The starting design is a nanobody that sits against a DUF2511 domain-containing protein from Pseudomonas, mainly through its CDR3 loop. All structures and binding effects here are predicted from computer-generated models, not measured.

Target sequence: MIQGLKFTVITVCVLAAFNCAAGTKTQTVSRVDFAEAWPFTVDSVDLTCEGPSPKALARTDDGTVYALNGSARSAAKSRGWADGRDITKPSPTMPSVKMDYSNIVQIAQELCQGS

Starting nanobody, numbered sequentially rather than by an antibody scheme: EVQLVESGGGLVQPGGSLRLSCAASGRTSSLASMAWFRQAPGQEREFVAGINLNSGETLYADSVRGRFTNSRDNSKNTLYLQMNSLRAEDTAVYYCAASLIPNLEQVQRGERIHYWGQGTLVTVSS

A model of the two together, with the target as the first chain:
């Protein structure tokens, strides 16, 4: 571990998931993963993370990037990100409140910490 | 980050019992499921038992159903595996696993596992 191994070539992406851009970690989550607890109005999102103040992000199929946590929302205006609450379903038991997605935020944040 | 630490492994005679513990620490509030896997020498790691932390639903491999019981404490931070009627073929390193995703069917296939423990050895031998 004292010698860092850098993966900086397109060919290494074959070993990573198909969703791996060069040097960017992603994880896709969908309604199948969460069943009735799925919080979003879309069927799937690609999760990513930026920076050491982890900015948790979700990309939808149309290419829109949504900020999922406070750190990401702070940067959203300058980065052109939408608010993740815009694609979040109302709670079935309290419709004036959005469904919780804290576990999805944690999945995304962990992408900044791996490697 | 979540840390998982297994304990309770050891040497036991056939027909005996053992209880494994998996203590979860760190950012555990969003954990959605936990499971036990095992790996015998020269074999692939296999699913043993899983639990949905919100619903309490459990799933067991056919080879252990009726003999092993998954349970947890009320805090949801510690998973137990009670192993009864142990057999030589239960000898393996037992791993705790945790997921931020609740789908136990995916977990039993070894999918969507976000955290693994280091393992604890169980030896069943006369």
């Amino acid at each position: 571990m004292i010698q860092g191994l850098k993966f900086t070539v397109i060919t290494v992406c074959v070993l990573a998931a198909f969703n791996c851009a060069a040097g960017t970690k992603t994880q896709t989550v969908s309604r199948v993963d969460f069943a009735e607890a799925w919080p979003f109005t879309v069927d799937s999102v690609d999760l990513t993370c930026e920076g050491p103040s982890p900015k948790a992000l979700a990309r939808t199929d149309d290419g829109t990037v949504y900020a999922l946590n406070g750190s990401a929302r702070s940067a959203a205006k300058s980065r052109g990100w939408a608010d993740g609450r815009d694609i979040t379903k109302p709670s079935p038991t309290m419709p004036s409140v959005k469904m919780d997605y804290s576990n999805i935020v944690q999945i995304a944040q962990e992408l900044c910490q791996g490697s | 980050e979540v840390q998982l630490v297994e304990s309770g492994g050891g040497l036991v005679q056939p027909g005996g019992s053992l209880r494994l513990s998996c203590a979860a620490s760190g950012r555990t509030s969003s954990l959605a499921s936990m499971a036990w896997f095992r790996q015998a020498p020269g074999q692939e790691r296999e699913f043993v038992a899983g639990i949905n932390l919100n619903s309490g639903e459990t799933l067991y491999a056919d080879s252990v159903r009726g003999r092993f019981t998954n349970s947890r404490d009320n805090s949801k931070n510690t998973l137990y595996l009670q192993m009864n009627s142990l057999r030589a073929e239960d000898t393996a390193v037992y791993y705790c696993a945790a997921s931020l995703i609740p789908n136990l069917e995916q977990v039993q296939r070894g999918e969507r596992i976000h955290y693994w423990g280091q393992g604890t050895l169980v030896t069943v031998s006369s």

The site includes a strand (target Gln27 and Thr28), a short helical stretch (Val32 to Phe34) and a longer helix (Ser102 to Gln113). The binder's CDR3 spans all three, while CDR1 and framework Tyr115 meet the longer helix. Both chains have an Asn103 and a Gln106.

Would N103F+R112Y+H114N disrupt binding to the target?

Result: Yes, predicted binding falls sharply, and no reliable pose emerges. In the starting CDR3, Asn103 hydrogen-bonds to the backbone of target Val32, Arg112 bonds to the backbone of target Thr28 and forms a salt bridge with Asp33, and His114 rests on target Ile107. Phenylalanine has no side-chain hydrogen-bond donor and tyrosine lacks the charge, but no single mutation can be blamed.

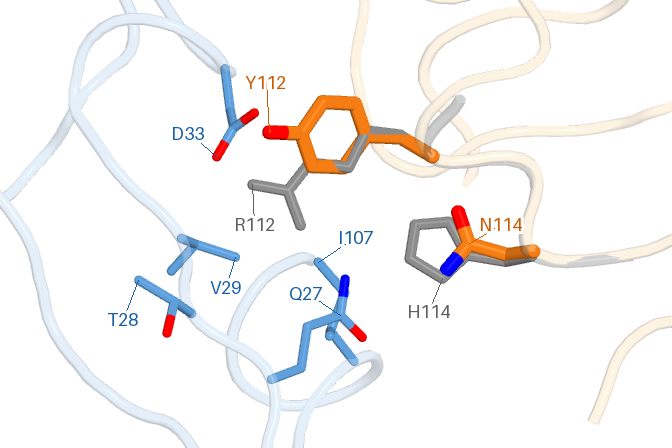
R112Y and H114N on the starting pose near target Gln27, Thr28, Asp33 and Ile107, with old side chains gray, new ones orange and target residues blue. Throughout, dashed lines are the polar contacts of just the one model drawn; some don't hold up in repeat predictions, and the text doesn't count them.

How does I101T rate as a change to the binder?

Result: Most likely very harmful, as the model finds no convincing placement. Ile101 in CDR3 lies against target Asp33, Phe34 and Ile107, linking the two helical regions. Threonine is smaller and polar, so it probably covers this largely hydrophobic patch poorly.

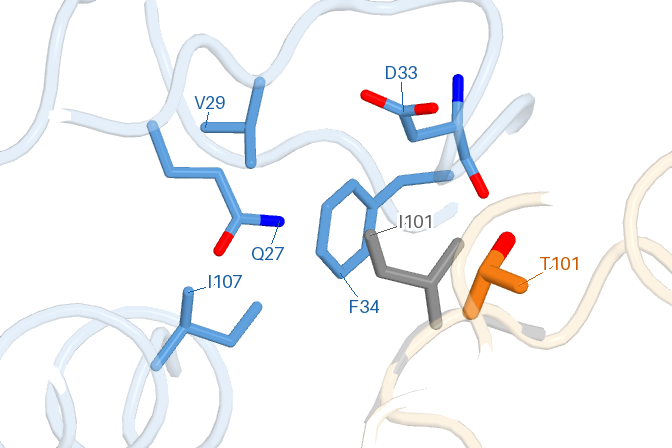
I101T on the starting pose near target Asp33, Phe34 and Ile107.

Is S30K+A32E bad news for binding?

Result: Yes, it is predicted to be very bad news, leaving the pose uncertain. In CDR1, Ser30 touches target Asn103 and Ala32 has no steady contact. Both small residues become long, charged ones, and the contacts do not reveal which is at fault.

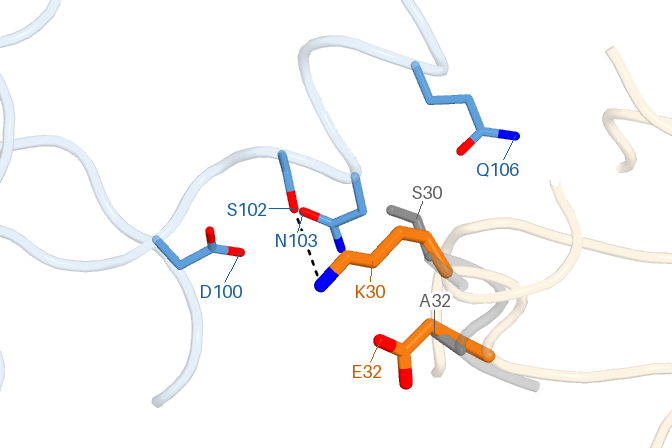
S30K and A32E near target Asp100, Ser102, Asn103 and Gln106.

Should we keep or drop S30E+R112S?

Result: Drop it; predicted binding suffers badly, with no dependable pose. Binder Ser112 cannot reproduce arginine's salt bridge to target Asp33, and Glu30 adds negative charge where serine touched target Asn103. Either could hurt at a site with several acidic residues.

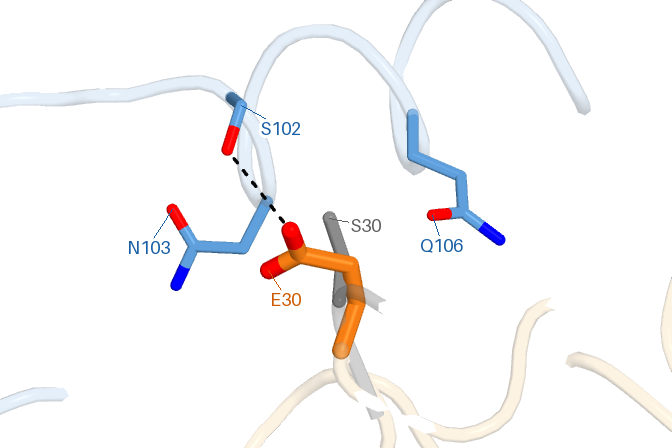
S30E near target Ser102, Asn103 and Gln106.

Does S30D+P102H+N103F cost us anything in binding?

Result: Yes, the computed cost is heavy, and the complex cannot be modelled with confidence. Besides making binder position 30 acidic, this mutant replaces CDR3's Pro102, which lies on target Phe34, and again removes the amide that bonds to target Val32. Losing proline may also loosen the loop, though the effects cannot be separated.

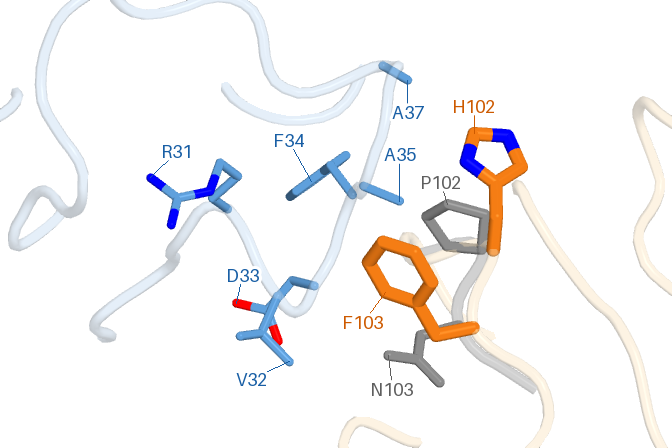
P102H and N103F on the starting pose near target Val32, Asp33 and Phe34.

Would S30K+S33I be a gain or a loss?

Result: A predicted gain, and both mutations are carried forward. Binder Lys30 keeps serine's contact with target Asn103 and reaches target Asp100 to form a salt bridge. Position 33, also in CDR1, has no steady contact before or after.

CDR3 adjusts too: Pro102 gains contact with target Asp33, Ile101 leaves target Phe34, and hydrogen bonds from binder Leu100 to target Asn103 and from binder Asn103 to target Val32 disappear. The salt bridge is a plausible benefit, but Ile33 may contribute indirectly.

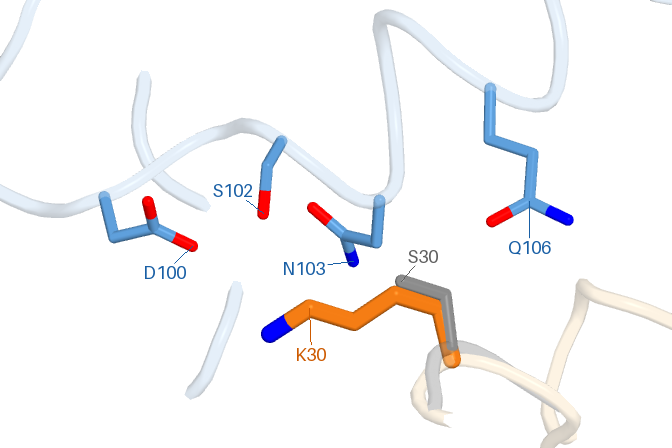
S30K near target Asp100, Ser102, Asn103 and Gln106.

Would L100F+P102R disrupt binding?

Result: Yes, modelled binding is far weaker than for the best design so far, with no settled pose. In CDR3, Leu100 fits against target Gln106 and Ile107, and Pro102 against target Asp33 and Phe34. An aromatic ring and a long, flexible arginine may be too bulky there, even with an acidic partner nearby.

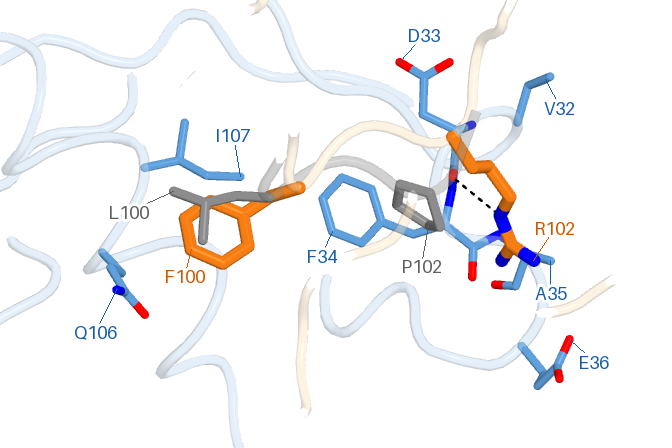
L100F and P102R near target Asp33, Phe34, Gln106 and Ile107.

How does A32E rate on its own?

Result: Most likely very harmful; the predicted pose becomes unreliable. Binder Ala32 has no steady target contact to lose, so the contacts do not explain this. In this background, glutamate may disturb CDR1 or add unwelcome negative charge.

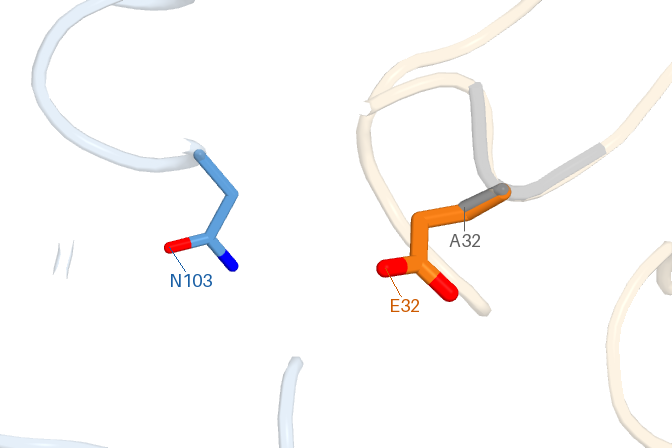
A32E on the earlier design's pose near target Asn103.

Is L100V+Y115H bad news for binding?

Result: Yes, the prediction is much worse and offers no trustworthy pose. Binder Leu100 contacts target Gln106 and Ile107, while framework Tyr115 hydrogen-bonds to target Gln106 and Glu110 and lies against the latter. Both replacements are shorter and may fail to reach the long helix.

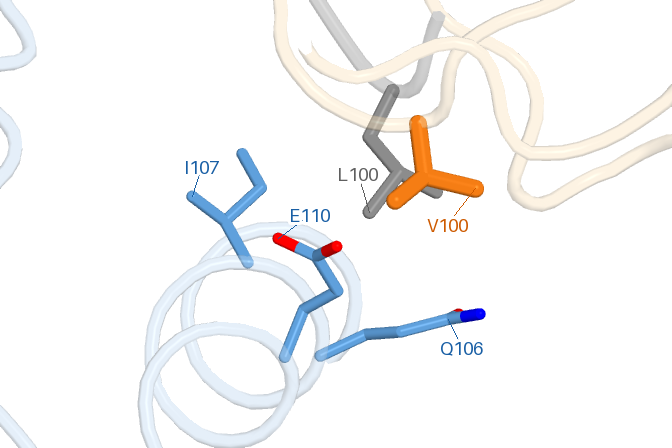
L100V near target Gln106, Ile107 and Glu110.

Should we keep or drop A32E+Q108R+G110A?

Result: Keep it; predicted binding improves, making this the best design so far. Binder Glu32 only grazes target Asn103, and CDR3 positions 108 and 110 have no steady contact before or after. The pose shifts, however. The backbones of binder Lys30 and Leu100 now hydrogen-bond to target Asn103, and Ile101 returns to target Phe34, while binder Arg27 lets go of target Gln106 and Gln109.

Since A32E alone scores poorly, its companions evidently matter. Arginine might offset the added negative charge, or alanine might stiffen CDR3, but neither is tested separately.

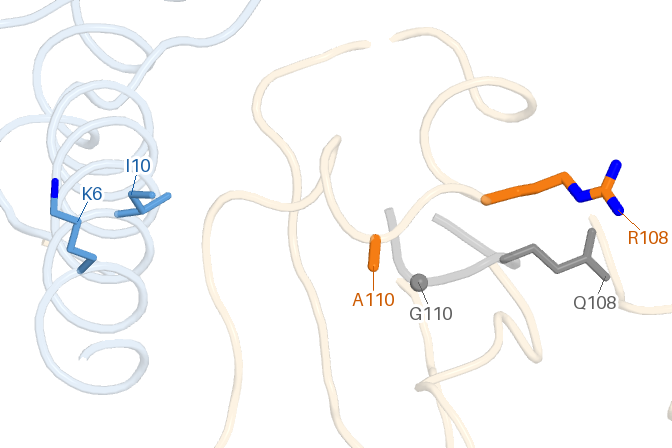
Q108R and G110A, shown with target Lys6 and Ile10.

Does R112A cost us anything in binding?

Result: Yes, a great deal of predicted binding is lost, along with any clear pose. Alanine removes both the salt bridge to target Asp33 and the hydrogen bond to the backbone of target Thr28. This lone mutation suggests that binder Arg112 is an anchor, consistent with the earlier mutants carrying tyrosine or serine there.

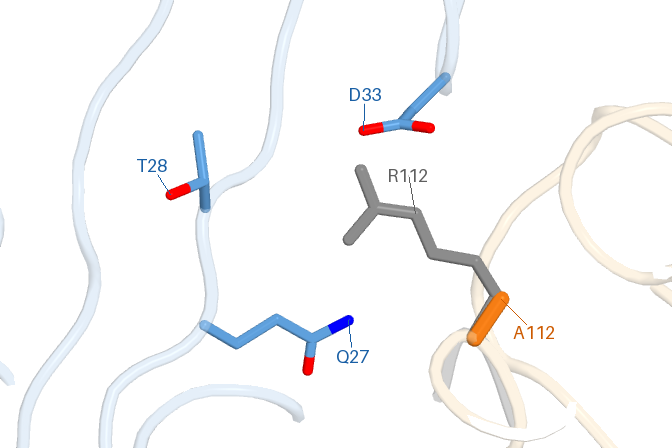
R112A on the earlier design's pose near target Gln27, Thr28 and Asp33.

Would L100M+I101T+P102I be a gain or a loss?

Result: A large predicted loss, with no credible placement. This rewrites the CDR3 segment that covers target Asp33, Phe34, Gln106 and Ile107. Methionine and isoleucine remain hydrophobic but change its shape. I101T already does badly alone in the starting design, so the other two cannot be judged individually.

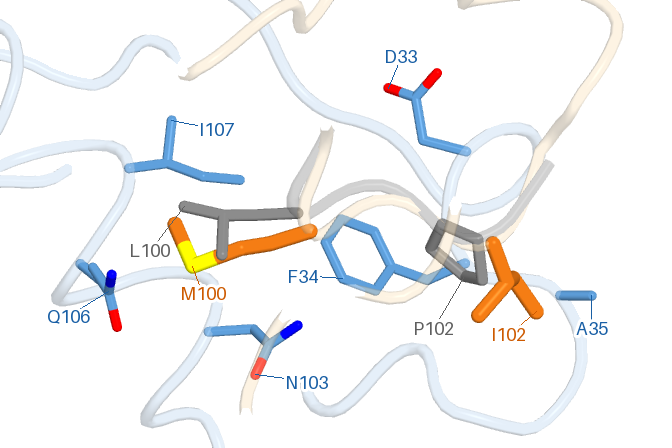
L100M and P102I on the earlier design's pose near target Asp33, Phe34, Gln106 and Ile107.

Would K30S disrupt binding?

Result: Yes, restoring serine greatly weakens predicted binding. In the best design so far, binder Lys30 lies along target Ser102 and Asn103, bonding to the former and, through its backbone, to the latter. Serine trades these contacts for a hydrogen bond to target Gln106, and binder Pro102 loses touch with target Asp33. Lysine's reach seems valuable even without the earlier salt bridge.

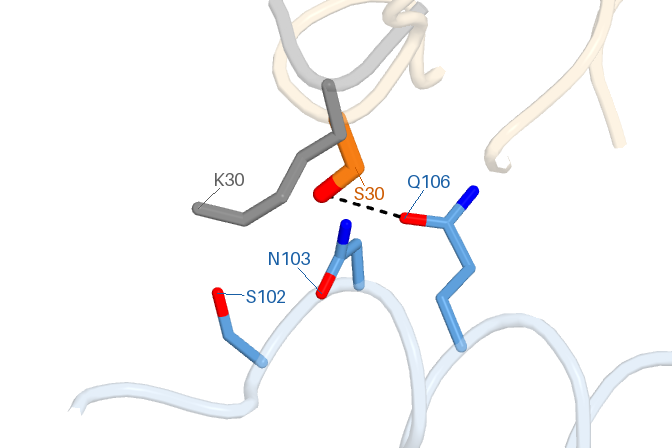
K30S near target Ser102, Asn103 and Gln106.

How does Q106K+R112M+Y115E rate?

Result: Most likely very harmful, and the modelled pose is doubtful. Binder Gln106 in CDR3 only brushes target Val32 and Asp33 by this stage, so it has little to lose. Methionine, though, cannot make Arg112's polar contacts, and binder Glu115 puts an acid where tyrosine bonded to target Glu110. Those changes could mask any benefit from lysine.

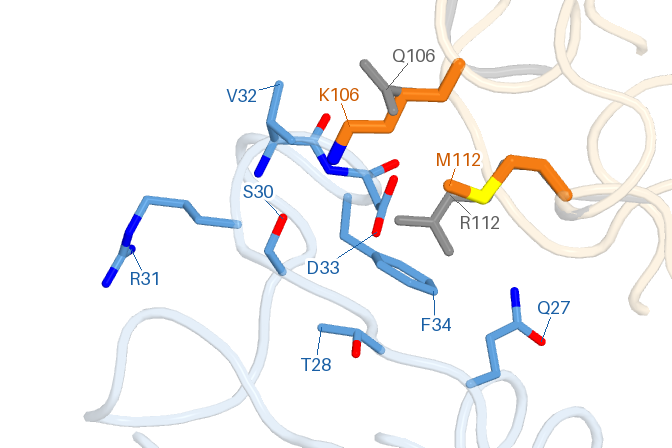
Q106K and R112M on the earlier design's pose near target Thr28, Val32 and Asp33.

Is Q106R bad news for binding?

Result: No, it is predicted to be good news, and it joins the best design so far. Where glutamine made only glancing contact, binder Arg106 lies against target Val32 and Asp33 and forms a salt bridge with the latter. Binder Arg27 and Lys30 also gain contact with target Gln106. Arginine's length and charge probably let it grip Asp33 alongside Arg112.

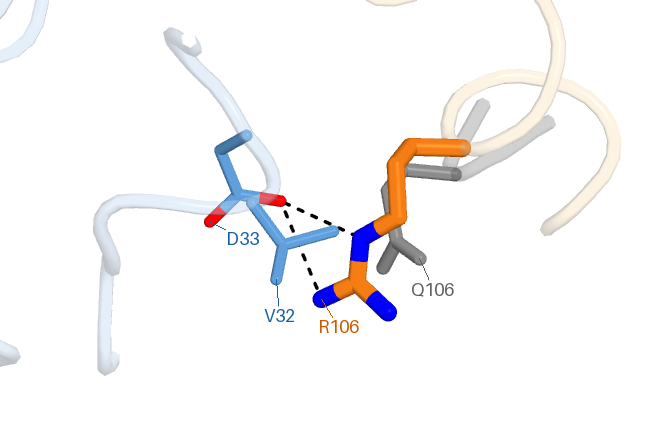
Q106R near target Val32 and Asp33.

Should we keep or drop K30S+I101L+N103L?

Result: Drop it; predicted binding declines, though less steeply than for the other rejected mutants. Binder Ser30 touches target Asn103 but lacks lysine's hydrogen bonds. Leu101 keeps target Phe34 and loses Asp33. Leu103 spreads over target Asp33, Phe34 and Ala35 but gives up asparagine's bonds to the backbones of Val32 and Asp33. Binder Arg112 and His114 also lose their bonds to target Thr28 and Gln27. The added packing apparently cannot repay these combined losses.

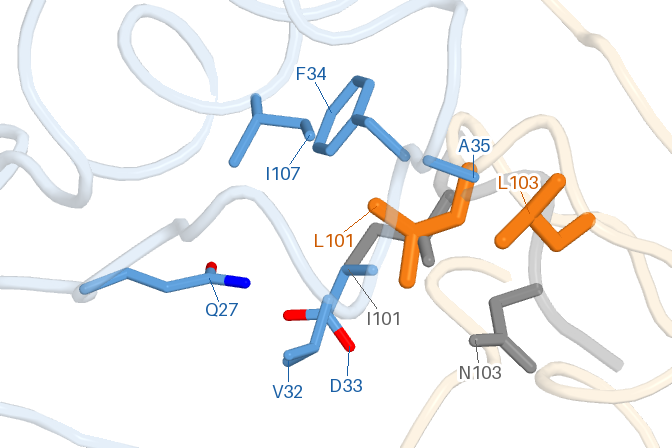
I101L and N103L near target Val32, Asp33, Phe34 and Ala35.

The best design overall carries S30K+A32E+S33I+Q106R+Q108R+G110A. It is predicted to bind far better than the start, with a confidently modelled interface in which binder Glu32 hydrogen-bonds to target Asn103.

Final sequence: EVQLVESGGGLVQPGGSLRLSCAASGRTSKLEIMAWFRQAPGQEREFVAGINLNSGETLYADSVRGRFTNSRDNSKNTLYLQMNSLRAEDTAVYYCAASLIPNLERVRRAERIHYWGQGTLVTVSS

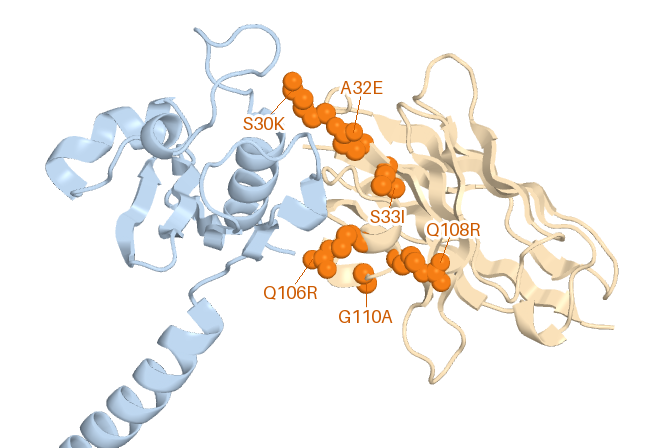
The final complex, with the target pale blue, the binder pale orange and side chains that differ from the start as orange spheres.

For this target, the predictions favor arginines at binder positions 106 and 112 around target Asp33, a long lysine at 30 against the helix at target Ser102 and Asn103, and hydrophobic Ile101 on target Phe34. Each has support from a single mutation. They also favor retaining binder Leu100 and Pro102 for close packing, Asn103 for bonds to the target's backbone, and His114 and Tyr115 for bonds to target Gln27, Gln106 and Glu110, although these are changed only in combinations.

The predictions argue against removing the binder's charge at 112, putting threonine at 101 or returning to serine at 30. Less firmly, they disfavor acids at 30 or 115 and bulkier side chains at 100, 102 and 103. Glutamate at 32 is favored only in the company of Arg108 and Ala110, so even positions without steady target contact need to be judged in context.